Minibinder variants against a Leuconostoc fallax HTH crp-type domain-containing protein

The target was the HTH crp-type domain-containing protein from Leuconostoc fallax.

Target sequence: MNVSEQLCVQLVPLFKQLGLASQRKIEQLVEYHYVKRGEMVFSPLMSQQMIMIKSGSIKIFQLSTDGQEQLLRVLSAGEYAGERWLFGQKNETLYAQARVDSEVCLIRYQNFNQLLLQYPSLSIQLLQLTIEKVNHLEQHRQILAISRVEARIAAYLMMLQQEQNQSDITMPYKLKELATYLGTTPETISRKLKLLERHQLVVRNHMHIKLLNIPALQEMYL

Starting minibinder sequence: SSSDDELRPLIAVNRILVRVLLEALRRAREERRRGGGDDDDEDDEHYDKLLKQARRSVRKLERFLQ

Predicted complex (target, then binder):
Amino acid sequence: MNVSEQLCVQLVPLFKQLGLASQRKIEQLVEYHYVKRGEMVFSPLMSQQMIMIKSGSIKIFQLSTDGQEQLLRVLSAGEYAGERWLFGQKNETLYAQARVDSEVCLIRYQNFNQLLLQYPSLSIQLLQLTIEKVNHLEQHRQILAISRVEARIAAYLMMLQQEQNQSDITMPYKLKELATYLGTTPETISRKLKLLERHQLVVRNHMHIKLLNIPALQEMYL
Amino acid sequence: SSSDDELRPLIAVNRILVRVLLEALRRAREERRRGGGDDDDEDDEHYDKLLKQARRSVRKLERFLQ
Repeated sequence: MNVSEQLCVQLVPLFKQLGLASQRKIEQLVEYHYVKRGEMVFSPLMSQQMIMIKSGSIKIFQLSTDGQEQLLRVLSAGEYAGERWLFGQKNETLYAQARVDSEVCLIRYQNFNQLLLQYPSLSIQLLQLTIEKVNHLEQHRQILAISRVEARIAAYLMMLQQEQNQSDITMPYKLKELATYLGTTPETISRKLKLLERHQLVVRNHMHIKLLNIPALQEMYL
Repeated sequence: SSSDDELRPLIAVNRILVRVLLEALRRAREERRRGGGDDDDEDDEHYDKLLKQARRSVRKLERFLQ
């Protein structure tokens, strides 16, 4: 499905994770704008809003003290910016200007804040999603701080065991993806998994791994 | 690092969501006082539970920044 056929809120990962009914409540706040090349979508201090790009291209820039444009980002169809302004931060420096004729979606802070006040359950859903994201980011950071790759694998397997609450775990990543997630190569992951098998710590069957000695796995990274 | 760049916005979002929940609870209590009774004790317990969850979540997030 292309970008022009989605709800605008589905371009924002935080909102996409909500149920469709919640997405539609937020979508009702969306203003649709056609902007011509060179038109400003927003300027500093005028209003707080999030933008989502349906088509075209928008540049985000700030001005230096002598008035020179400092380009920060270019947004294409499917991209978004300004989510922090929906949550109360003010835009003191940034301009958004169409590089070509563009179609943009806007959500304004005042309207979003009123929606959250009207539907406290929506605020709780968003809070739970952001906490889950933060927990996942911190766990990933902690695993990457482990110097030995076999210990990173052990820590990762124990994370999955705790999430799935069983010793026969399903691997969510294929070898190449797991190597990226753990900051190493597919060849290194493969060697270290074989090492864990030889030491009788795990048994592999395709995308399933059975943990044979949880205390030993935990000791590798503690 | 890139993890810190992702965490700070999420923590800011969560602080605002807690403030929104506090205001929603305040409004619910004020409406009950105008209605004259304890008919909404279940709603107050529901909002109090949600508020406790939200406050625990903010404390957990603040720990991640240390």

All structures and effects on binding described here came from computational prediction, and none was measured in a laboratory.

Phe64Leu, in the binder's second helix, retained the predicted affinity of the starting design. Phe64 had rested against target Glu138, and leucine kept that contact while adding a backbone hydrogen bond to target Arg141. Elsewhere, binder Asn14 lost touch with target Leu127. The aromatic ring appeared dispensable, but removing it brought no advantage, so the starting sequence remained the working design.

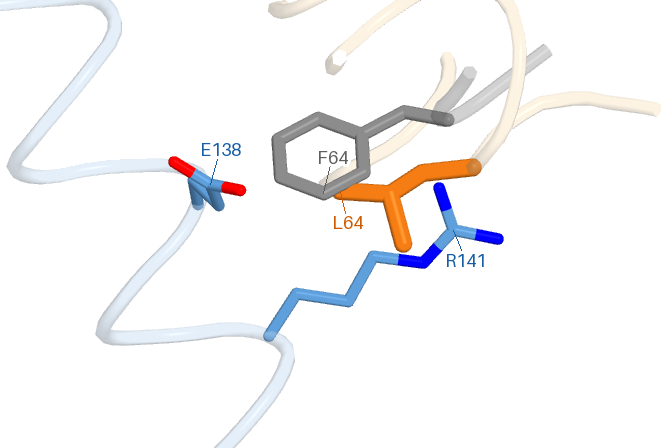
Phe64Leu is shown with the old binder laid onto the new pose, the old side chain in gray, the new one in orange, and target Glu138 and Arg141 in blue. These views use one predicted model apiece and draw its polar contacts as dashes; the text follows the consensus of the predictions, so the two can differ.

The predicted effect of Ser3Gln, near the start of the first helix, was neutral for binding. Serine and glutamine both lay against target Arg141, so the longer polar side chain found no new partner. Binder Asn14 again lost its contact with target Leu127. The edit was not kept.

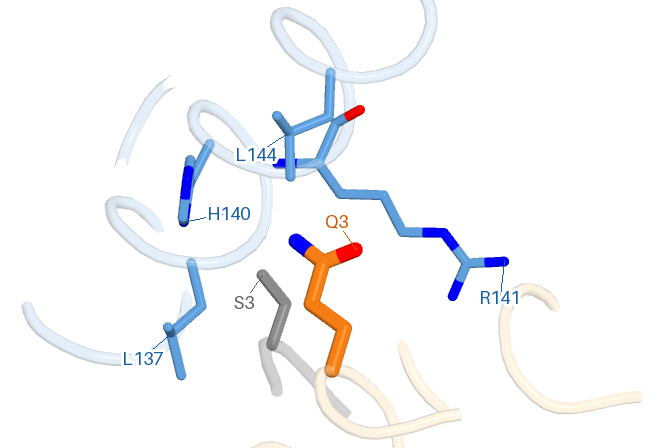
Ser3Gln is shown with target Leu137, His140, Arg141 and Leu144.

With Ser2Gly, Ser3Ile and Val13Phe together, the binder was expected to bind more tightly. In the first helix, Gly2 made a backbone hydrogen bond to target Gln62, where serine had had no stable partner. Ile3 reached beyond target Arg141 to Leu137 and His140, and Phe13 kept valine's contact with target Phe87 while extending to Glu83 and Arg84. Binder Glu6 gained a salt bridge to target Arg84 and a contact with Leu94, and binder Pro9 gained a backbone hydrogen bond to target Gln89. The hydrogen bond from binder Asn14 to target Thr130 was lost. The larger nonpolar side chains may have helped by covering more surface, but no edit could be credited alone. All three entered the working design.

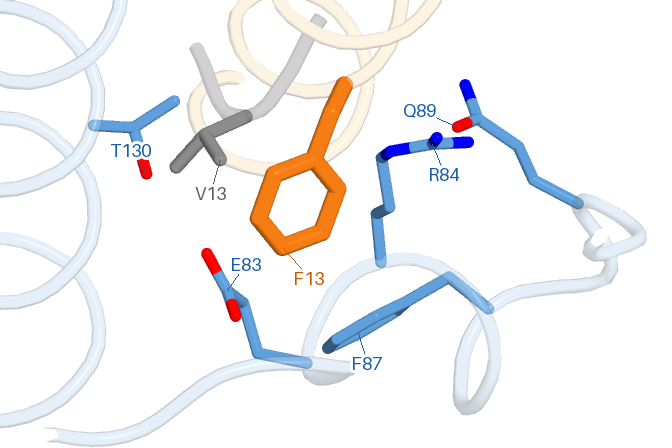
Val13Phe is shown with target Glu83, Arg84, Phe87, Gln89 and Thr130.

The Val20Asn variant was predicted to perform worse against the target than the working design. Val20, in the first helix, had sat against target Leu116, and with asparagine the binder could not be placed reliably. A polar amide was probably a poor match for that leucine, which offered no side-chain hydrogen bonds to replace those with water. Valine stayed.

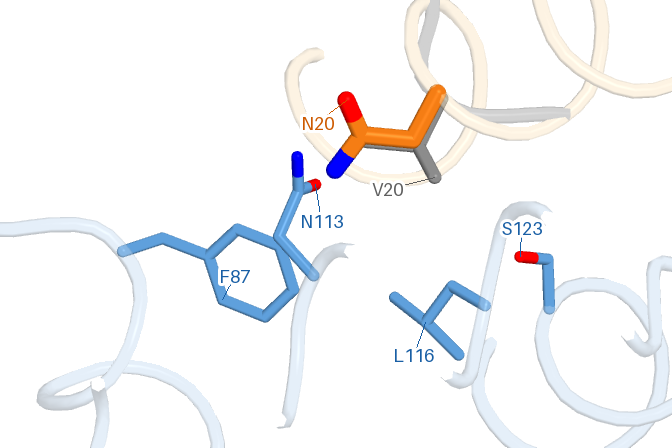
Val20Asn is shown with target Phe87, Asn113, Leu116 and Ser123.

Ala24Ile, a turn further along the same helix, was a setback for predicted binding. The alanine methyl had fitted against target Leu117 and Pro120, whereas the isoleucine variant gave no trustworthy arrangement of the complex. This suggested too little room for a bulky side chain, although there were no new contacts to confirm it. The edit was dropped.

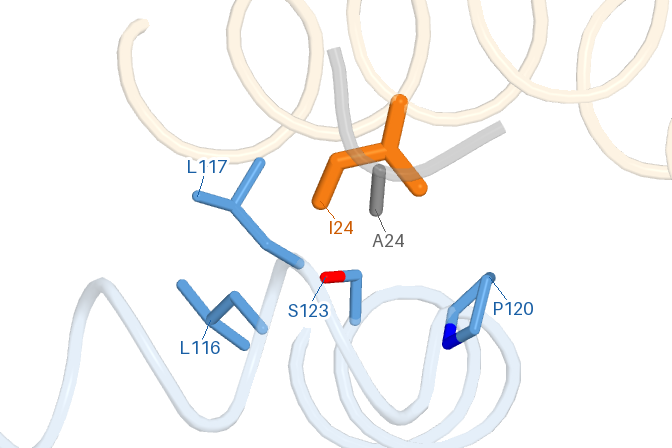
Ala24Ile is shown with target Leu116, Leu117, Pro120 and Ser123.

Val58Ala, in the second helix, had a neutral influence on modelled binding. Neither valine nor alanine touched the target consistently, which probably explained why trimming the side chain mattered so little. The working design was unchanged.

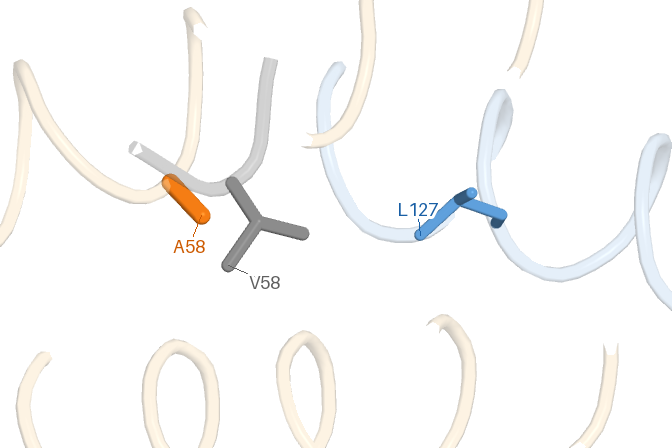
Val58Ala is shown with target Leu127.

Combining Glu23Asp, Ala54Val and Val58Ala diminished predicted affinity relative to the working design. Beforehand, Glu23 in the first helix had touched target Leu117, Ala54 in the second had touched target Leu127, and Val58 had made no lasting contact. Afterwards, the binder's position was uncertain. Since Val58Ala alone had been neutral, suspicion fell on the shorter acid at 23 or the extra bulk at 54. Aspartate and valine also favor helices less than the residues they replaced, but these possibilities could not be separated. None of the edits was kept.

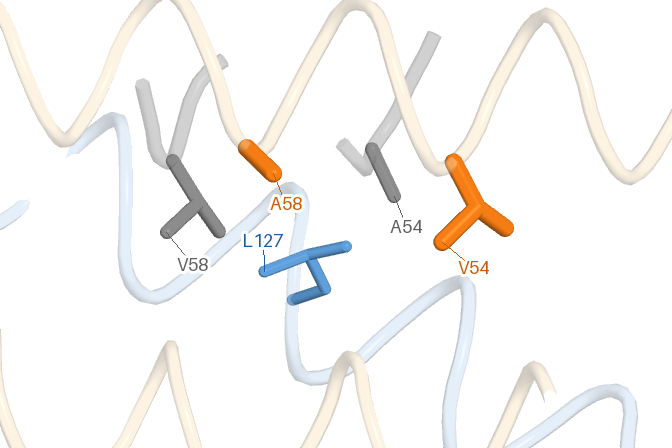
Ala54Val and Val58Ala are shown with target Leu127.

The computed effect of Pro9Tyr, in the first helix, was neutral for binding. Proline had touched target Arg84 and made a backbone hydrogen bond to Gln89, while tyrosine found no regular partner. The hydrogen bond from binder Gly2 to target Gln62 also disappeared, as did the contact between binder Glu6 and target Leu94. These interactions therefore seemed to contribute little. The edit was not adopted.

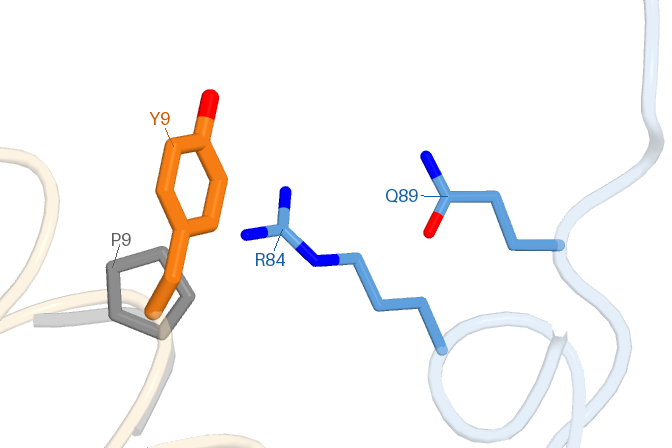
Pro9Tyr is shown with target Arg84 and Gln89.

With Ile3Asp, Phe13Ile and Asp44Arg, the binder was expected to bind about as tightly as before. Asp3 gave up target Leu137 but stayed against Arg141 and hydrogen-bonded to His140. Ile13 kept only target Phe87, and position 44 in the second helix had no steady partner with either charge. Binder Asn14 regained its hydrogen bond to target Thr130, while binder Gly2 and Glu6 lost their links to target Gln62, Arg84 and Leu94. New hydrogen bonds may have offset the losses, though the individual effects remained unresolved. The working design stayed as it was.

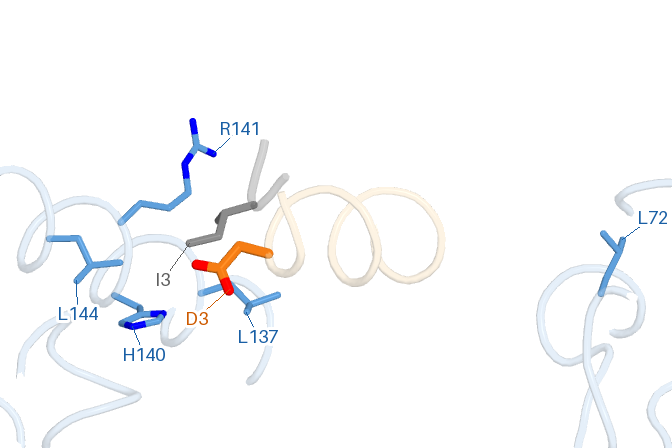
Ile3Asp is shown with target Leu72, Leu137, His140, Arg141 and Leu144.

The Ser57Leu variant was predicted to outperform the working design. Serine, in the second helix, had reached only target Ile131, while leucine spread across Ile124, Leu127, Gln128 and Ile131. Contacts also appeared between binder Ile11 and target Val134, and between binder Leu25 and target Pro120. Leucine probably buried a largely hydrophobic stretch of target helix that the small, polar serine had left poorly covered. The edit was carried forward.

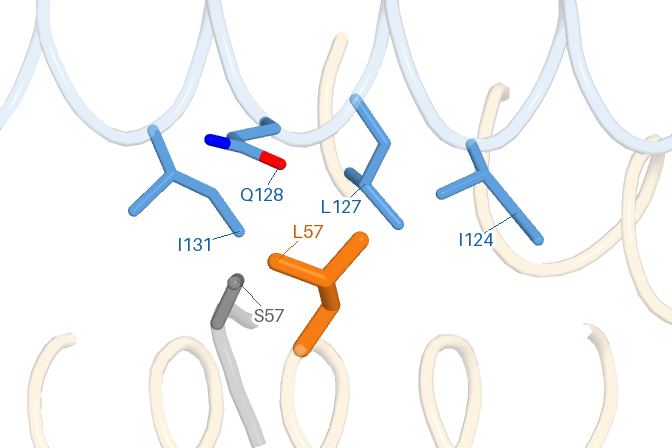
Ser57Leu is shown with target Ile124, Leu127, Gln128 and Ile131, with the old binder laid onto the new pose.

Asn14Gly, in the first helix, was an improvement in predicted binding. Asparagine had pressed against target Leu127 and Thr130, which glycine only grazed. However, binder Leu17 now reached target Thr130, and binder Lys60 and Leu61 met target Ile131, although binder Leu7 lost target Glu138. Glycine usually costs helix stability, so a plausible reading was that removing a polar side chain from a mostly nonpolar surface let the surrounding residues settle closer. Gly14 joined the working design.

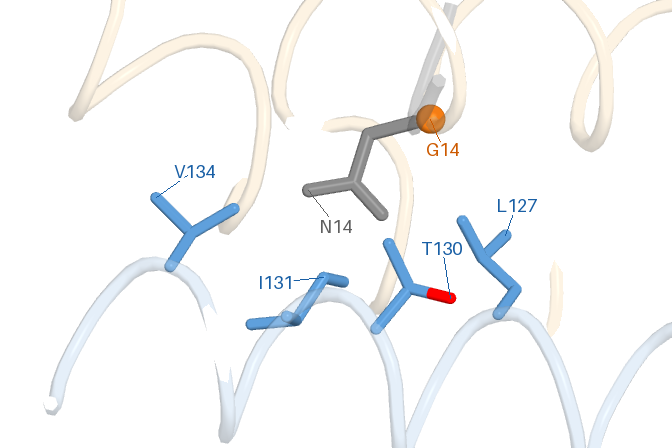
Asn14Gly is shown with target Leu127, Thr130, Ile131 and Val134.

Ala24Leu disfavored binding in the prediction. Leucine kept alanine's contacts with target Leu117 and Pro120 and added Leu116, but binder Val20 lost target Leu116 and binder Glu23 lost target Leu117. Binder Leu17 also traded target Thr130 for Phe87. The larger residue seemed to gain its contact by displacing its neighbors. Together with Ala24Ile, this pointed to a site suited to a small side chain, and alanine was retained.

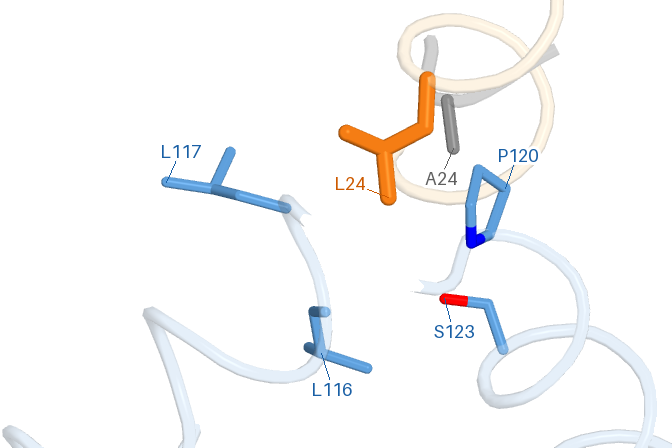
Ala24Leu is shown with target Leu116, Leu117, Pro120 and Ser123.

Ile16Met, in the first helix, left predicted affinity about where it was. Isoleucine had only brushed target Phe87, whereas methionine lay against target Leu116. Nearby, binder Leu10, Phe13 and Leu17 picked up target Arg84, Gln89 and Leu116, respectively. In exchange, Phe13 lost target Glu83, and both Phe13 and Leu17 lost target Thr130. The packing appeared to have been redistributed without net benefit, and the edit was set aside.

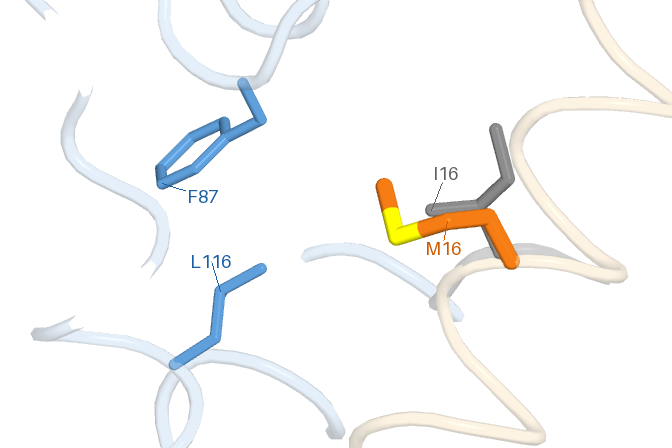
Ile16Met is shown with target Phe87 and Leu116.

The modelled effect of Glu6Tyr, early in the first helix, was neutral for binding. Glutamate had touched target Leu72, Leu94 and Leu137 and formed a salt bridge with Arg84. Tyrosine kept the leucine contacts, lay against target Arg73 and Arg84, and hydrogen-bonded to Arg73. Its ring and hydroxyl may have roughly compensated for the lost charge pair. Glu6 remained in the working design.

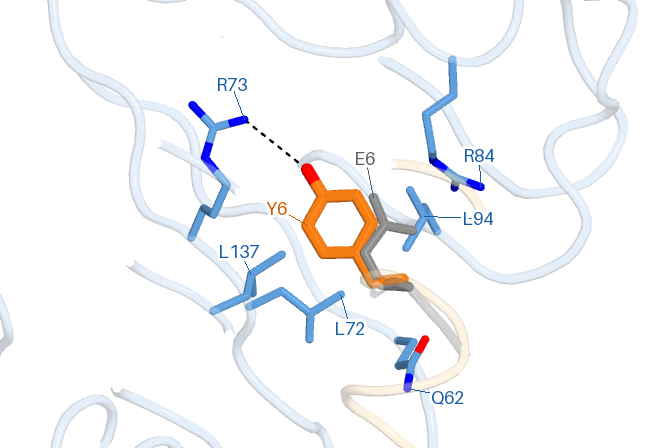
Glu6Tyr is shown with target Gln62, Leu72, Arg73, Arg84, Leu94 and Leu137.

With Leu7Trp, the binder was expected to bind less tightly. Leucine, in the first helix, had contacted target Val134 and Leu137, but tryptophan held only Leu137. Binder Glu6 lost target Leu72 and Leu94, and binder Leu17 lost target Thr130, while binder Pro9 gained target Arg84. The broad indole ring probably fitted poorly against the target helix and disturbed the packing on either side. Leucine was kept.

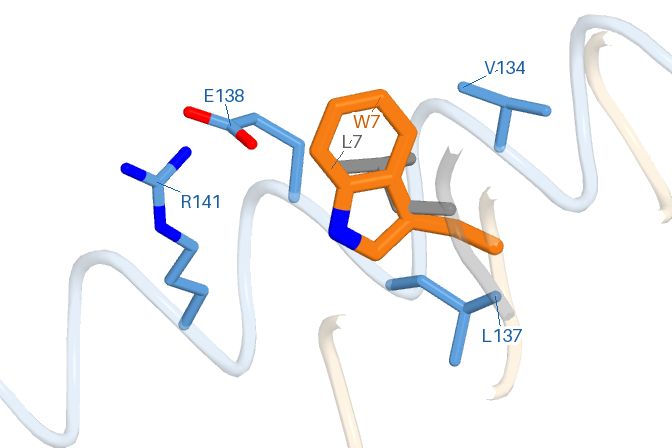
Leu7Trp is shown with target Val134, Leu137, Glu138 and Arg141.

The Pro9Arg variant was predicted to perform better than the working design. Proline's backbone hydrogen bond to target Gln89 gave way to glancing contacts between arginine and target Arg84, Gln89 and Thr93, which did not explain the gain. Elsewhere, binder Ile3 reached target Leu72, and binder Leu7 reached target Glu138 and Arg141. The start of the first helix may have seated better, but removing proline was unlikely to be the whole reason, since tyrosine had been neutral in an earlier working design. Arg9 was kept.

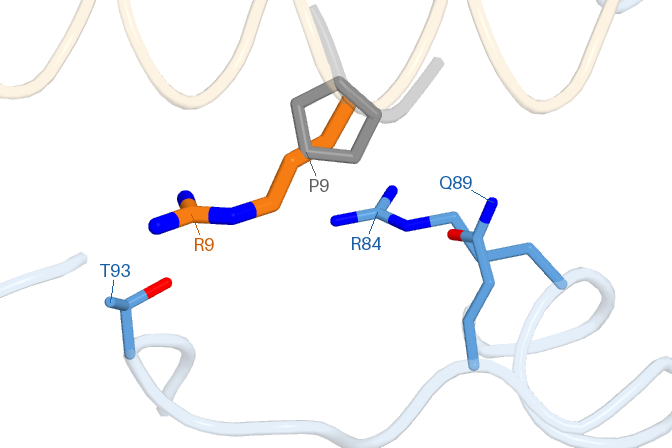
Pro9Arg is shown with target Arg84, Gln89 and Thr93.

The best design overall carried Ser2Gly, Ser3Ile, Pro9Arg, Val13Phe, Asn14Gly and Ser57Leu, and its predicted binding was far better than that of the starting design, with a confidently modelled interface.

Final sequence: SGIDDELRRLIAFGRILVRVLLEALRRAREERRRGGGDDDDEDDEHYDKLLKQARRLVRKLERFLQ

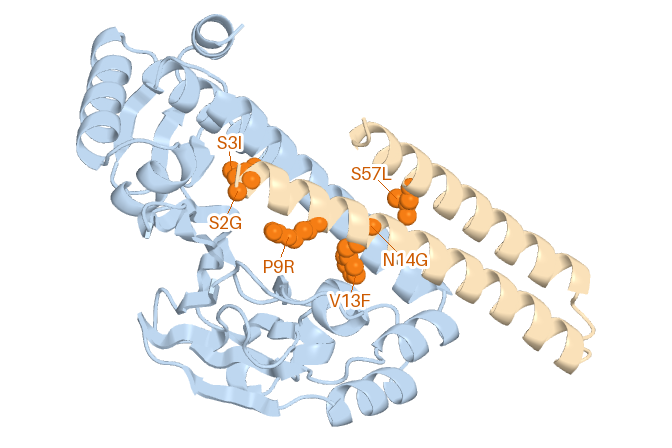
The whole final complex is shown with the target in pale blue, the binder in pale orange, and the side chains that differ from the start as orange spheres.

The predictions favored a binder that laid a mostly hydrophobic face along the target's helical surface from Leu116 to Leu144. Binder Leu7, Leu10, Leu17, Val20 and Leu21 formed much of that face in the first helix. In the second, leucine was preferred to serine at 57, covering target Leu127 and Ile131, with binder Leu50, Leu61 and Phe64 extending the surface. Binder Asp4 and Glu6 added salt bridges to target Arg141 and Arg84, respectively, although tyrosine served about equally at 6. Binder Ile3 and Phe13 made broad contacts but were adopted only as part of a group, and a variant that included aspartate and isoleucine there did about as well.

Fit appeared to matter more than size. The predictions favored glycine over asparagine at binder position 14, alanine at 24 and, for less clear reasons, arginine at 9, while tolerating the substitutions tried at 16, 58 and 64. They argued against a polar amide at 20, bulky side chains at 24, tryptophan at 7, and the combination containing Glu23Asp and Ala54Val.